# Which substitutions suit a minibinder against ribosomal protein uL18?

The target is archaeal large ribosomal subunit protein uL18.

Target sequence: MKKTKTRISYHRKKSGKTNYKKRLALLKSQKDRLTIRRSNKYVMLQIIKYEPAGDKVLVSVSSSVLLRLGWKYSCKNIPACYLTGLLFGKTASEKKLKEAVLDLGLQTPIKGSRLYATLKGVVDSGLKVPCSEEVFPNEERITGKHISEKILKDFESIKTKITK

Starting binder sequence: QSEEELVQSLEDLRDYIEVEGDEKIADRMDDSVDAMIEGMGDKKVLSKTNDSIRDIANQYKGKNEIILKRLEKMLAKLEAKLNQ

Predicted starting complex, target first:
């Protein structure tokens, strides 16, 4: 039986107590929060505004949307994560959102991981999210060239559709 | 090679196998990726990952030489780290 829960595995156990303090600081800043969550098949990005009655989701994009653009590969590999981030940032811009602060909860992402590929797409779209550029995957991994030439060609096609 | 680099290598191999091999095997490898991230520095987790990758390599013997060679390279990296 397959689990349907969201995967949030990056360094959570090692950062538990400090993540509590980070979450309090994020809430006190009153900035909108960017969340990135991975499930078994997809990655989901949201911008969330804190409100006393409960958090409000301002933007939500799943990598499953890539399938409607003609993407025919995994929706959770590195190129898909990047493209979803790019689409997400475009969607946020259309809703007049200009910035967010990354909120991974208890997660600490691994350098060059799919999480940072997703964030790279968001940053490349023009949404301002404070981060170090040294953590992003290299271009070969982002484009899927490390996988195959056919995924590289399809990556560029979908990227063009998003950035038009 | 650091465990972070091993995780990156394992993610890359998972992505490759998902396209050129078997999606269910790639899903198993994602479980190993998540376990290594959660249990970074724990040799028991690294050993379990090595066992899982060896199992997967055995399933590709005689079926896909390119995938098998990449799995064997990954095993060599995991075994080298276990022996440190």
């Amino acid at each position: 039986m397959k689990k349907t829960k969201t995967r949030i595995s990056y360094h959570r156990k090692k950062s538990g107590k400090t993540n509590y303090k980070k979450r309090l600081a994020l809430l006190k800043s009153q900035k909108d929060r960017l969340t990135i969550r991975r499930s078994n098949k997809y990655v989901m990005l949201q911008i969330i505004k804190y409100e006393p009655a409960g958090d409000k989701v301002l933007v939500s994009v799943s990598s499953s949307v890539l399938l409607r653009l003609g993407w025919k590969y995994s929706c959770k590999n590195i190129p898909a994560c990047y493209l979803t981030g790019l689409l997400f940032g475009k969607t946020a811009s259309e809703k007049k959102l200009k910035e967010a602060v990354l909120d991974l909860g208890l997660q600490t992402p691994i350098k060059g991981s799919r999480l940072y590929a997703t964030l790279k797409g968001v940053v490349d779209s023009g949404l301002k999210v404070p981060c170090s550029e040294e953590v992003f995957p290299n271009e070969e991994r982002i484009t899927g060239k490390h996988i195959s030439e056919k995924i590289l060609k399809d990556f560029e096609s979908i990227k063009t559709k998003i950035t038009k | 090679q650091s465990e972070e680099e091993l995780v990156q290598s394992l993610e890359d191999l998972r992505d490759y196998i998902e396209v050129e091999g078997d999606e269910k095997i790639a899903d198993r490898m994602d479980d190993s990726v998540d376990a290594m991230i959660e249990g970074m520095g724990d040799k028991k987790v690294l050993s379990k990952t090595n066992d899982s990758i060896r199992d997967i390599a055995n399933q590709y013997k005689g079926k896909n030489e390119i995938i098998l060679k990449r799995l064997e390279k990954m095993l060599a990296k995991l075994e080298a780290k276990l022996n440190q």

All structures and binding effects described here are predicted by computer rather than measured in a laboratory.

## 1. What does E4D do to the starting binder?

Prediction: Computed binding is about the same. The shorter acid in the binder's first helix still rests against target I110, although binder E11 loses its salt bridge to target R141. The starting design remains the baseline.

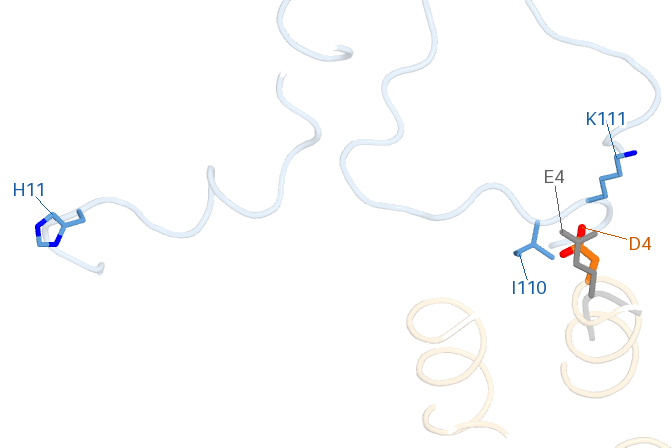
E4D beside target H11, I110 and K111, with the old side chain gray, the new one orange and target residues blue. Only one of the repeated predictions is pictured each time, with dashes for its possible hydrogen bonds; the text follows the consensus of the predictions, so the two can differ.

## 2. How does the D12L mutant fare?

Prediction: It is a far poorer predicted binder. Binder D12 lies against target R141 and H146 and forms a salt bridge with the arginine. Leucine cannot pair with that charge, a likely cause of the drop, though the mutant cannot be placed reliably on the target.

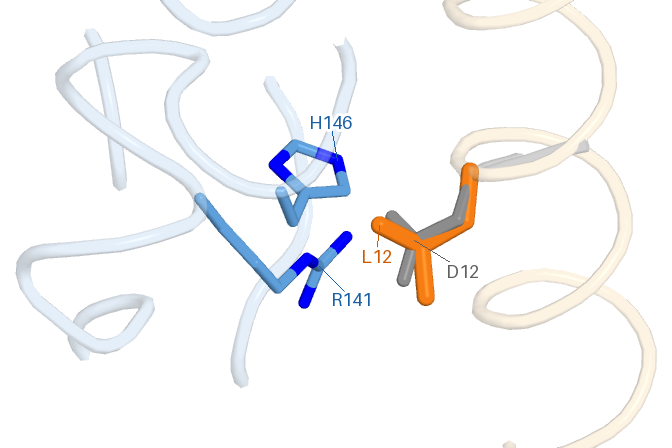
D12L with target R141 and H146.

## 3. What happens with E4Y, I37F and M40Q?

Prediction: Computed binding goes down. All three original binder residues touch target I110. Two bulky rings and a polar amide may fit poorly around it, but the new arrangement is uncertain and no single substitution can be blamed.

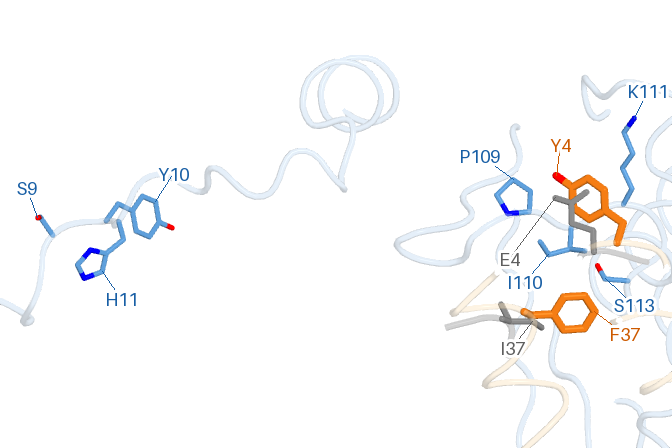
I37F and E4Y near target P109, I110 and K111.

## 4. What is the effect of G39V, N64D and E72Q?

Prediction: The set is predicted to destabilize the complex. None of these binder positions has a steady target contact in the baseline, and the mutant's placement is unclear, so contacts do not explain the loss.

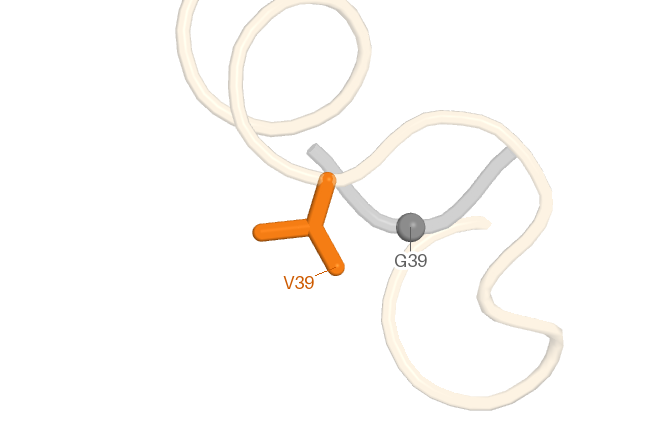
G39V, with no target residue close enough to draw.

## 5. How does D30F compare with the baseline?

Prediction: This mutant is predicted to bind far more weakly. D30, in the binder's second helix, forms salt bridges with target K76 and R114. No dependable binding arrangement emerges with phenylalanine, plausibly because an uncharged ring leaves those basic side chains without their shared partner.

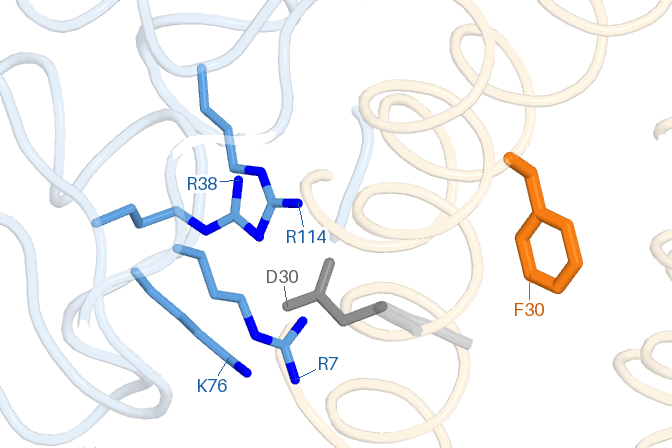
D30F laid onto the baseline's pose, near target R38, K76 and R114.

## 6. What follows from Q8D, E20G and E38K?

Prediction: Computed binding goes down sharply. In the baseline, binder Q8 hydrogen-bonds to the backbone of target K111, while binder E20 and E38 make no lasting contact. The mutant's own contacts are unresolved. Aspartate may lose that bond, glycine may loosen the first helix, and lysine may be repelled by the basic target surface.

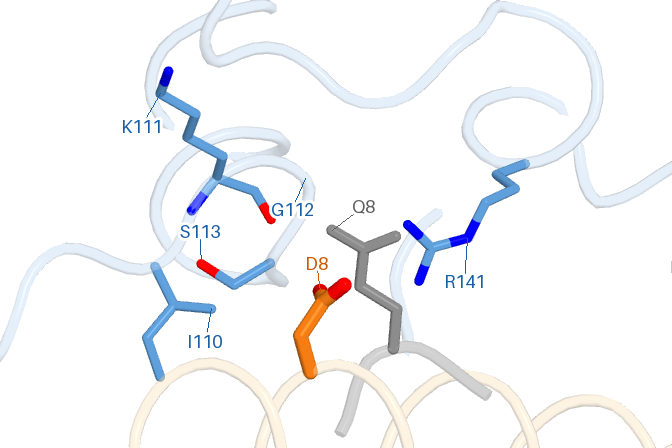
Q8D beside target I110, K111, G112, S113 and R141.

## 7. What do D27N, D31E and D34N do together?

Prediction: Computed binding is essentially unchanged, and the baseline stays. Binder N27 replaces a salt bridge to target K76 with a hydrogen bond. Binder N34 gives up the bridge to target R38 and only grazes R38 and R114, while position 31 stays out of steady contact. The charges at binder positions 27 and 34 seem dispensable in this combination.

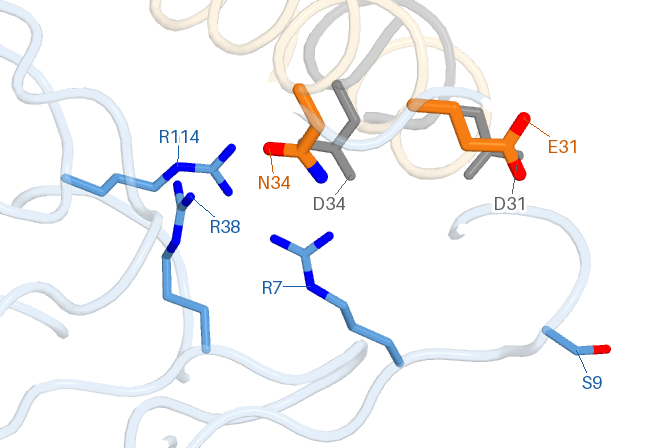
D34N and D31E with target R7, S9, R38 and R114.

## 8. How does the E38Y mutant fare?

Prediction: It is a better predicted binder. Binder E38 has no steady partner, whereas tyrosine settles against target L106 and Q107. Nearby, binder I37 gains contact with target Q107 and a backbone-to-backbone hydrogen bond with target T108, which binder M40 now touches too. This broader packing appears to outweigh the contacts that binder E11 and D12 lose with target R141. E38Y joins the baseline.

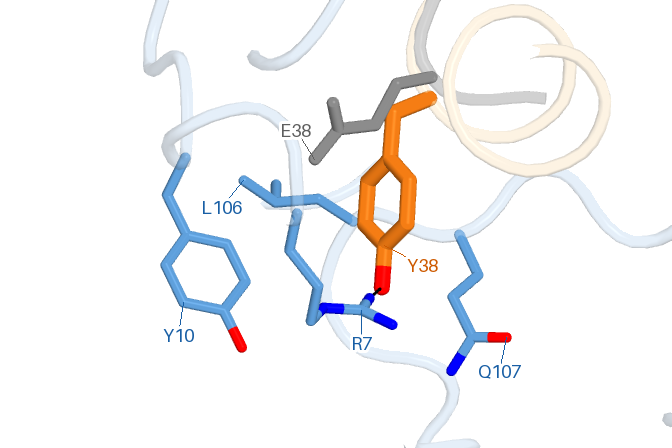
E38Y near target L106 and Q107, with the old binder laid onto the new pose.

## 9. What happens with E11H, D30N and I37F?

Prediction: They are predicted to destabilize the complex severely. Binder E11 and D30 both form salt bridges with target R114, and D30 also pairs with target R38 and K76. Binder I37 fits against target Q107 and I110. Removing both acids probably costs much, and the ring may crowd its site, but the mutant's modelled position is too uncertain to tell.

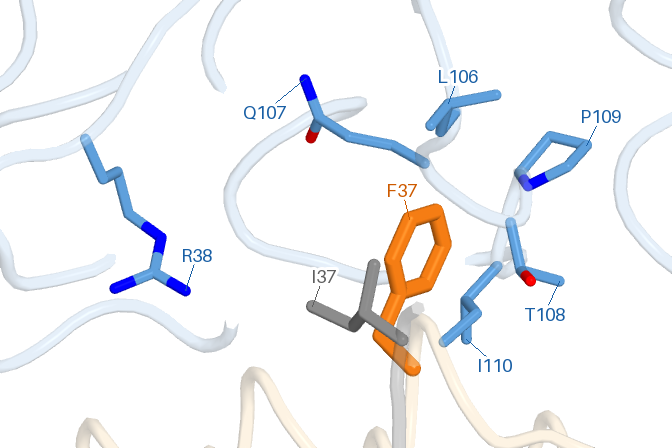
I37F laid onto the baseline's pose, near target Q107, T108 and I110.

## 10. What is the effect of D15N, D27S and D34Q?

Prediction: Computed binding goes down steeply, with no trustworthy placement. Binder D27 and D34 pair with target K76 and R38, respectively, while binder D15 touches target N77 and I147 and hydrogen-bonds to the I78 backbone. Since mutant 7 tolerates neutral residues at 27 and 34, suspicion falls on D15N, although the replacements and baseline differ.

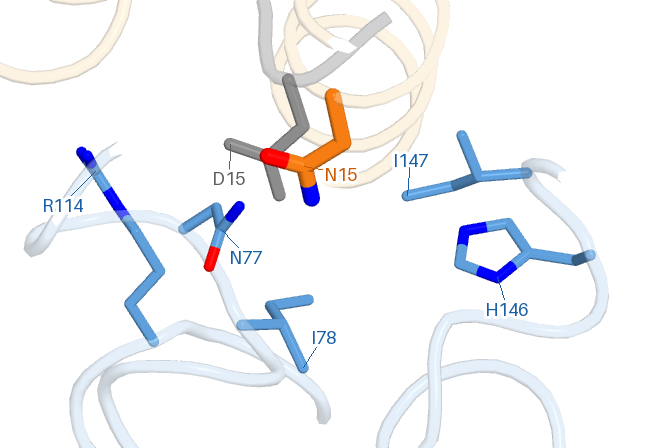
D15N among target N77, I78, R114, H146 and I147.

## 11. What do D30W and D34E do together?

Prediction: The mutant is predicted to bind more weakly. Binder W30 lies against target K76, N77 and R114 and hydrogen-bonds to S74, but the aspartate's salt bridges are gone. Binder E34 pairs with target R114 as well as R38. The binder shifts, and its E11 loses a hydrogen bond to the target R114 backbone. The new contacts apparently cannot replace a compact acid at position 30.

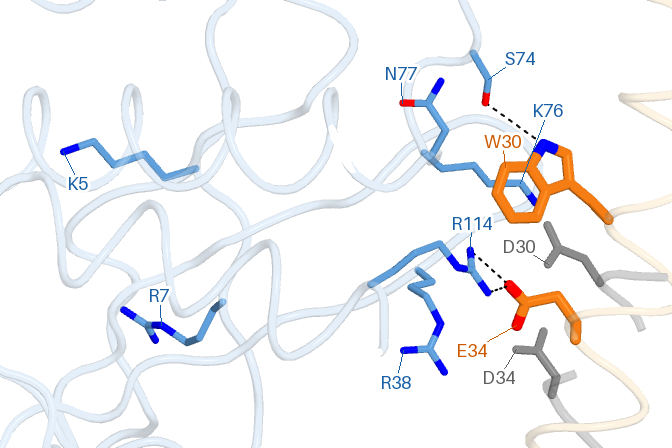
D30W and D34E with target R38, S74, K76, N77 and R114.

## 12. What follows from E4S and S9E?

Prediction: Computed binding goes up greatly, and both substitutions enter the baseline. Binder E4 touches target I110 and hydrogen-bonds to the K111 backbone, whereas serine only skims that loop. Binder Q8 also loses its bond to that backbone, and position 9 has no steady contact before or after. The contacts do not explain the gain, and neither substitution can be credited alone.

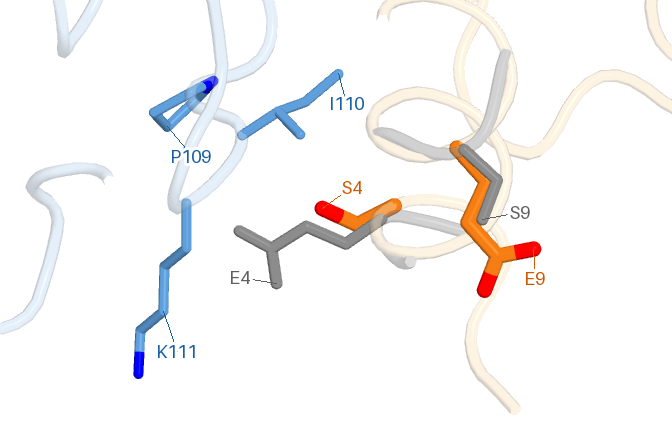
E4S and S9E with target P109, I110 and K111.

## 13. What happens with S4E, Q8F and Y38D?

Prediction: This mutant is predicted to bind more tightly. Binder Q8 touches target G112 and hydrogen-bonds to R141; phenylalanine instead lies along target I110, G112 and S113, where glycine's lack of a side chain may let a ring approach closely. Binder D38 trades tyrosine's packing for a salt bridge with target R38, and the restored E4 meets target I110 again.

The binder also shifts, bringing its D12 against target I147 and its E18 against target Y73. The three substitutions carry forward as a set, alongside S9E.

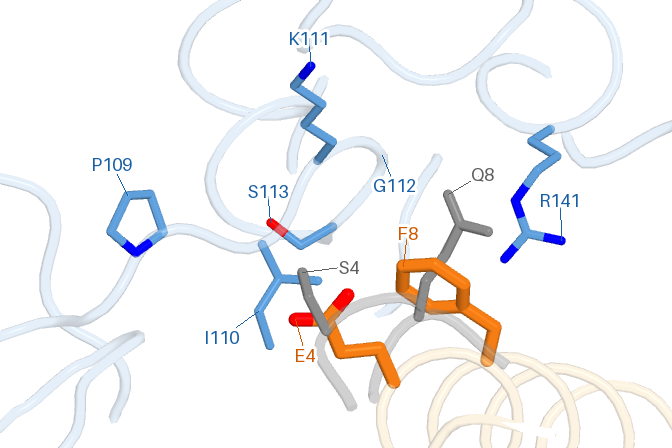
Q8F and S4E near target I110, G112, S113 and R141.

## 14. What is the effect of E11V and E18I?

Prediction: The result is a much poorer predicted binder. Binder position 11 loses its salt bridge to target R114, and valine only brushes target R38 as the binder moves. Binder E18 touches target Y73 and S74 and hydrogen-bonds to the S74 backbone, while isoleucine finds no steady partner. Losing either polar anchor could account for the drop.

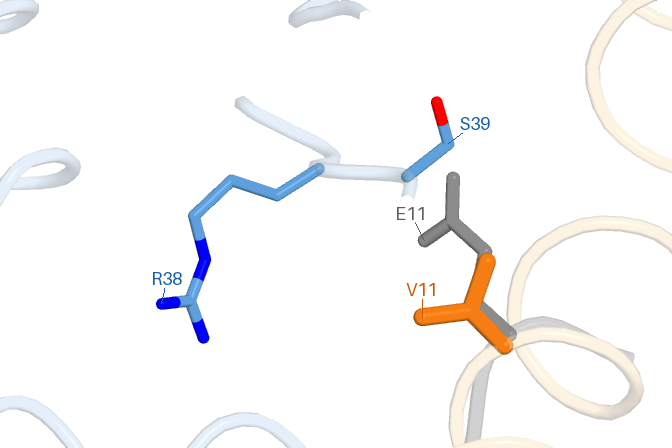
E11V near target R38 and S39, with the old binder laid onto the new pose.

## 15. How does F8S compare with the baseline?

Prediction: Computed binding goes down by a wide margin. The binder's ring covers target I110, G112 and S113, whereas serine makes only glancing contact with target K111, G112 and R141. This lone substitution suggests that the ring's packing matters greatly in this baseline.

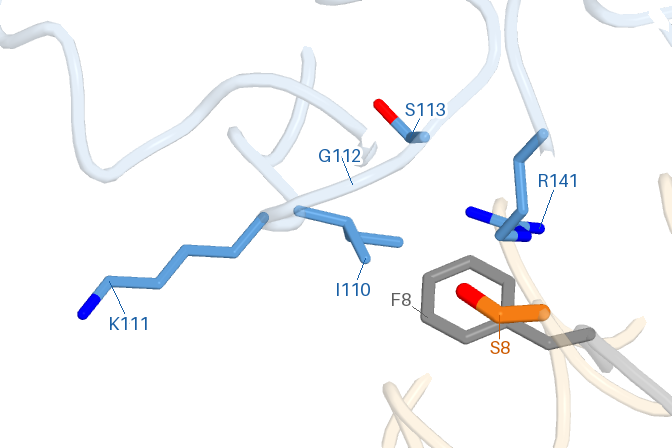
F8S beside target I110, K111, G112, S113 and R141.

## 16. What do E11Q and A57I do together?

Prediction: The pair is predicted to destabilize the complex strongly. Binder Q11 still rests against target R114 but cannot form glutamate's salt bridge. Binder position 57 has no steady target contact either way. The missing charge is the likelier cause, though A57I could affect the binder's fold.

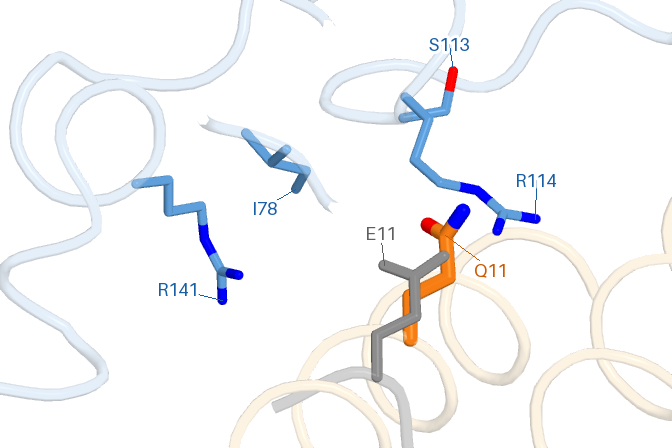
E11Q with target I78, S113, R114 and R141.

## 17. What follows from F8D, E11Q and D38K?

Prediction: The mutant is predicted to bind far more weakly, and its position on the target is unresolved. It removes the ring that covers target I110, G112 and S113, neutralizes a partner of target R114, and reverses the charge facing target R38. Mutants 15 and 16 suggest that the first two changes are costly, and repulsion may add to the loss.

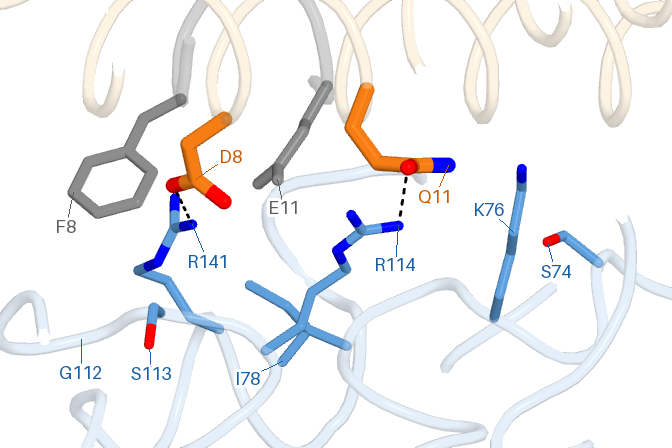
F8D and E11Q near target G112, S113, R114 and R141.

## Which design comes out best?

Mutant 13 is the best overall, a far better predicted binder than the starting design, with a confidently modelled interface. Its net substitutions are Q8F, S9E and E38D.

Final binder sequence: QSEEELVFELEDLRDYIEVEGDEKIADRMDDSVDAMIDGMGDKKVLSKTNDSIRDIANQYKGKNEIILKRLEKMLAKLEAKLNQ

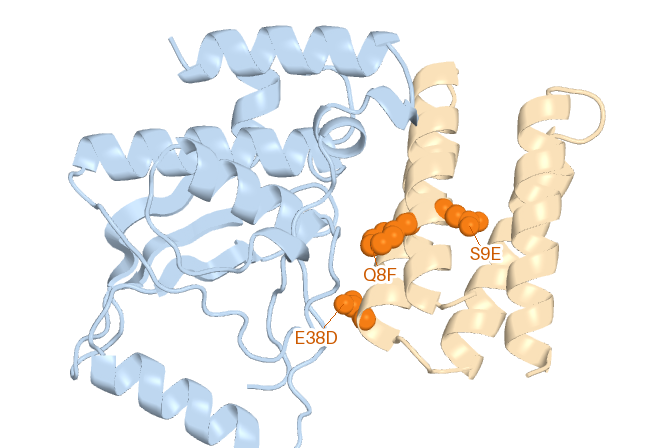
The final complex, with the target pale blue, the binder pale orange and side chains that differ from the start as orange spheres.

## What does this target want from a binder?

The predictions favor two helices presenting acids to a basic surface. The strongest cases are binder D12, facing target R141, and binder D30, facing target K76 and R114, followed by binder E11, also facing R114. Binder D15 against target I147 and E18 against target Y73 and S74 look worth keeping, although they change only in combinations.

They also favor packing along the target's loop from L106 to S113, especially by phenylalanine at binder position 8. Binder position 38 can offer tyrosine to target L106 and Q107 or, as in the final design, aspartate to target R38. Binder positions 4, 27 and 34 tolerate some conservative changes, and E9 accompanies a large predicted gain that remains unexplained.

The predictions argue against hydrophobic or neutral replacements for the central acids and against shrinking F8. Less certainly, they disfavor phenylalanine at binder position 37 and lysine at 38.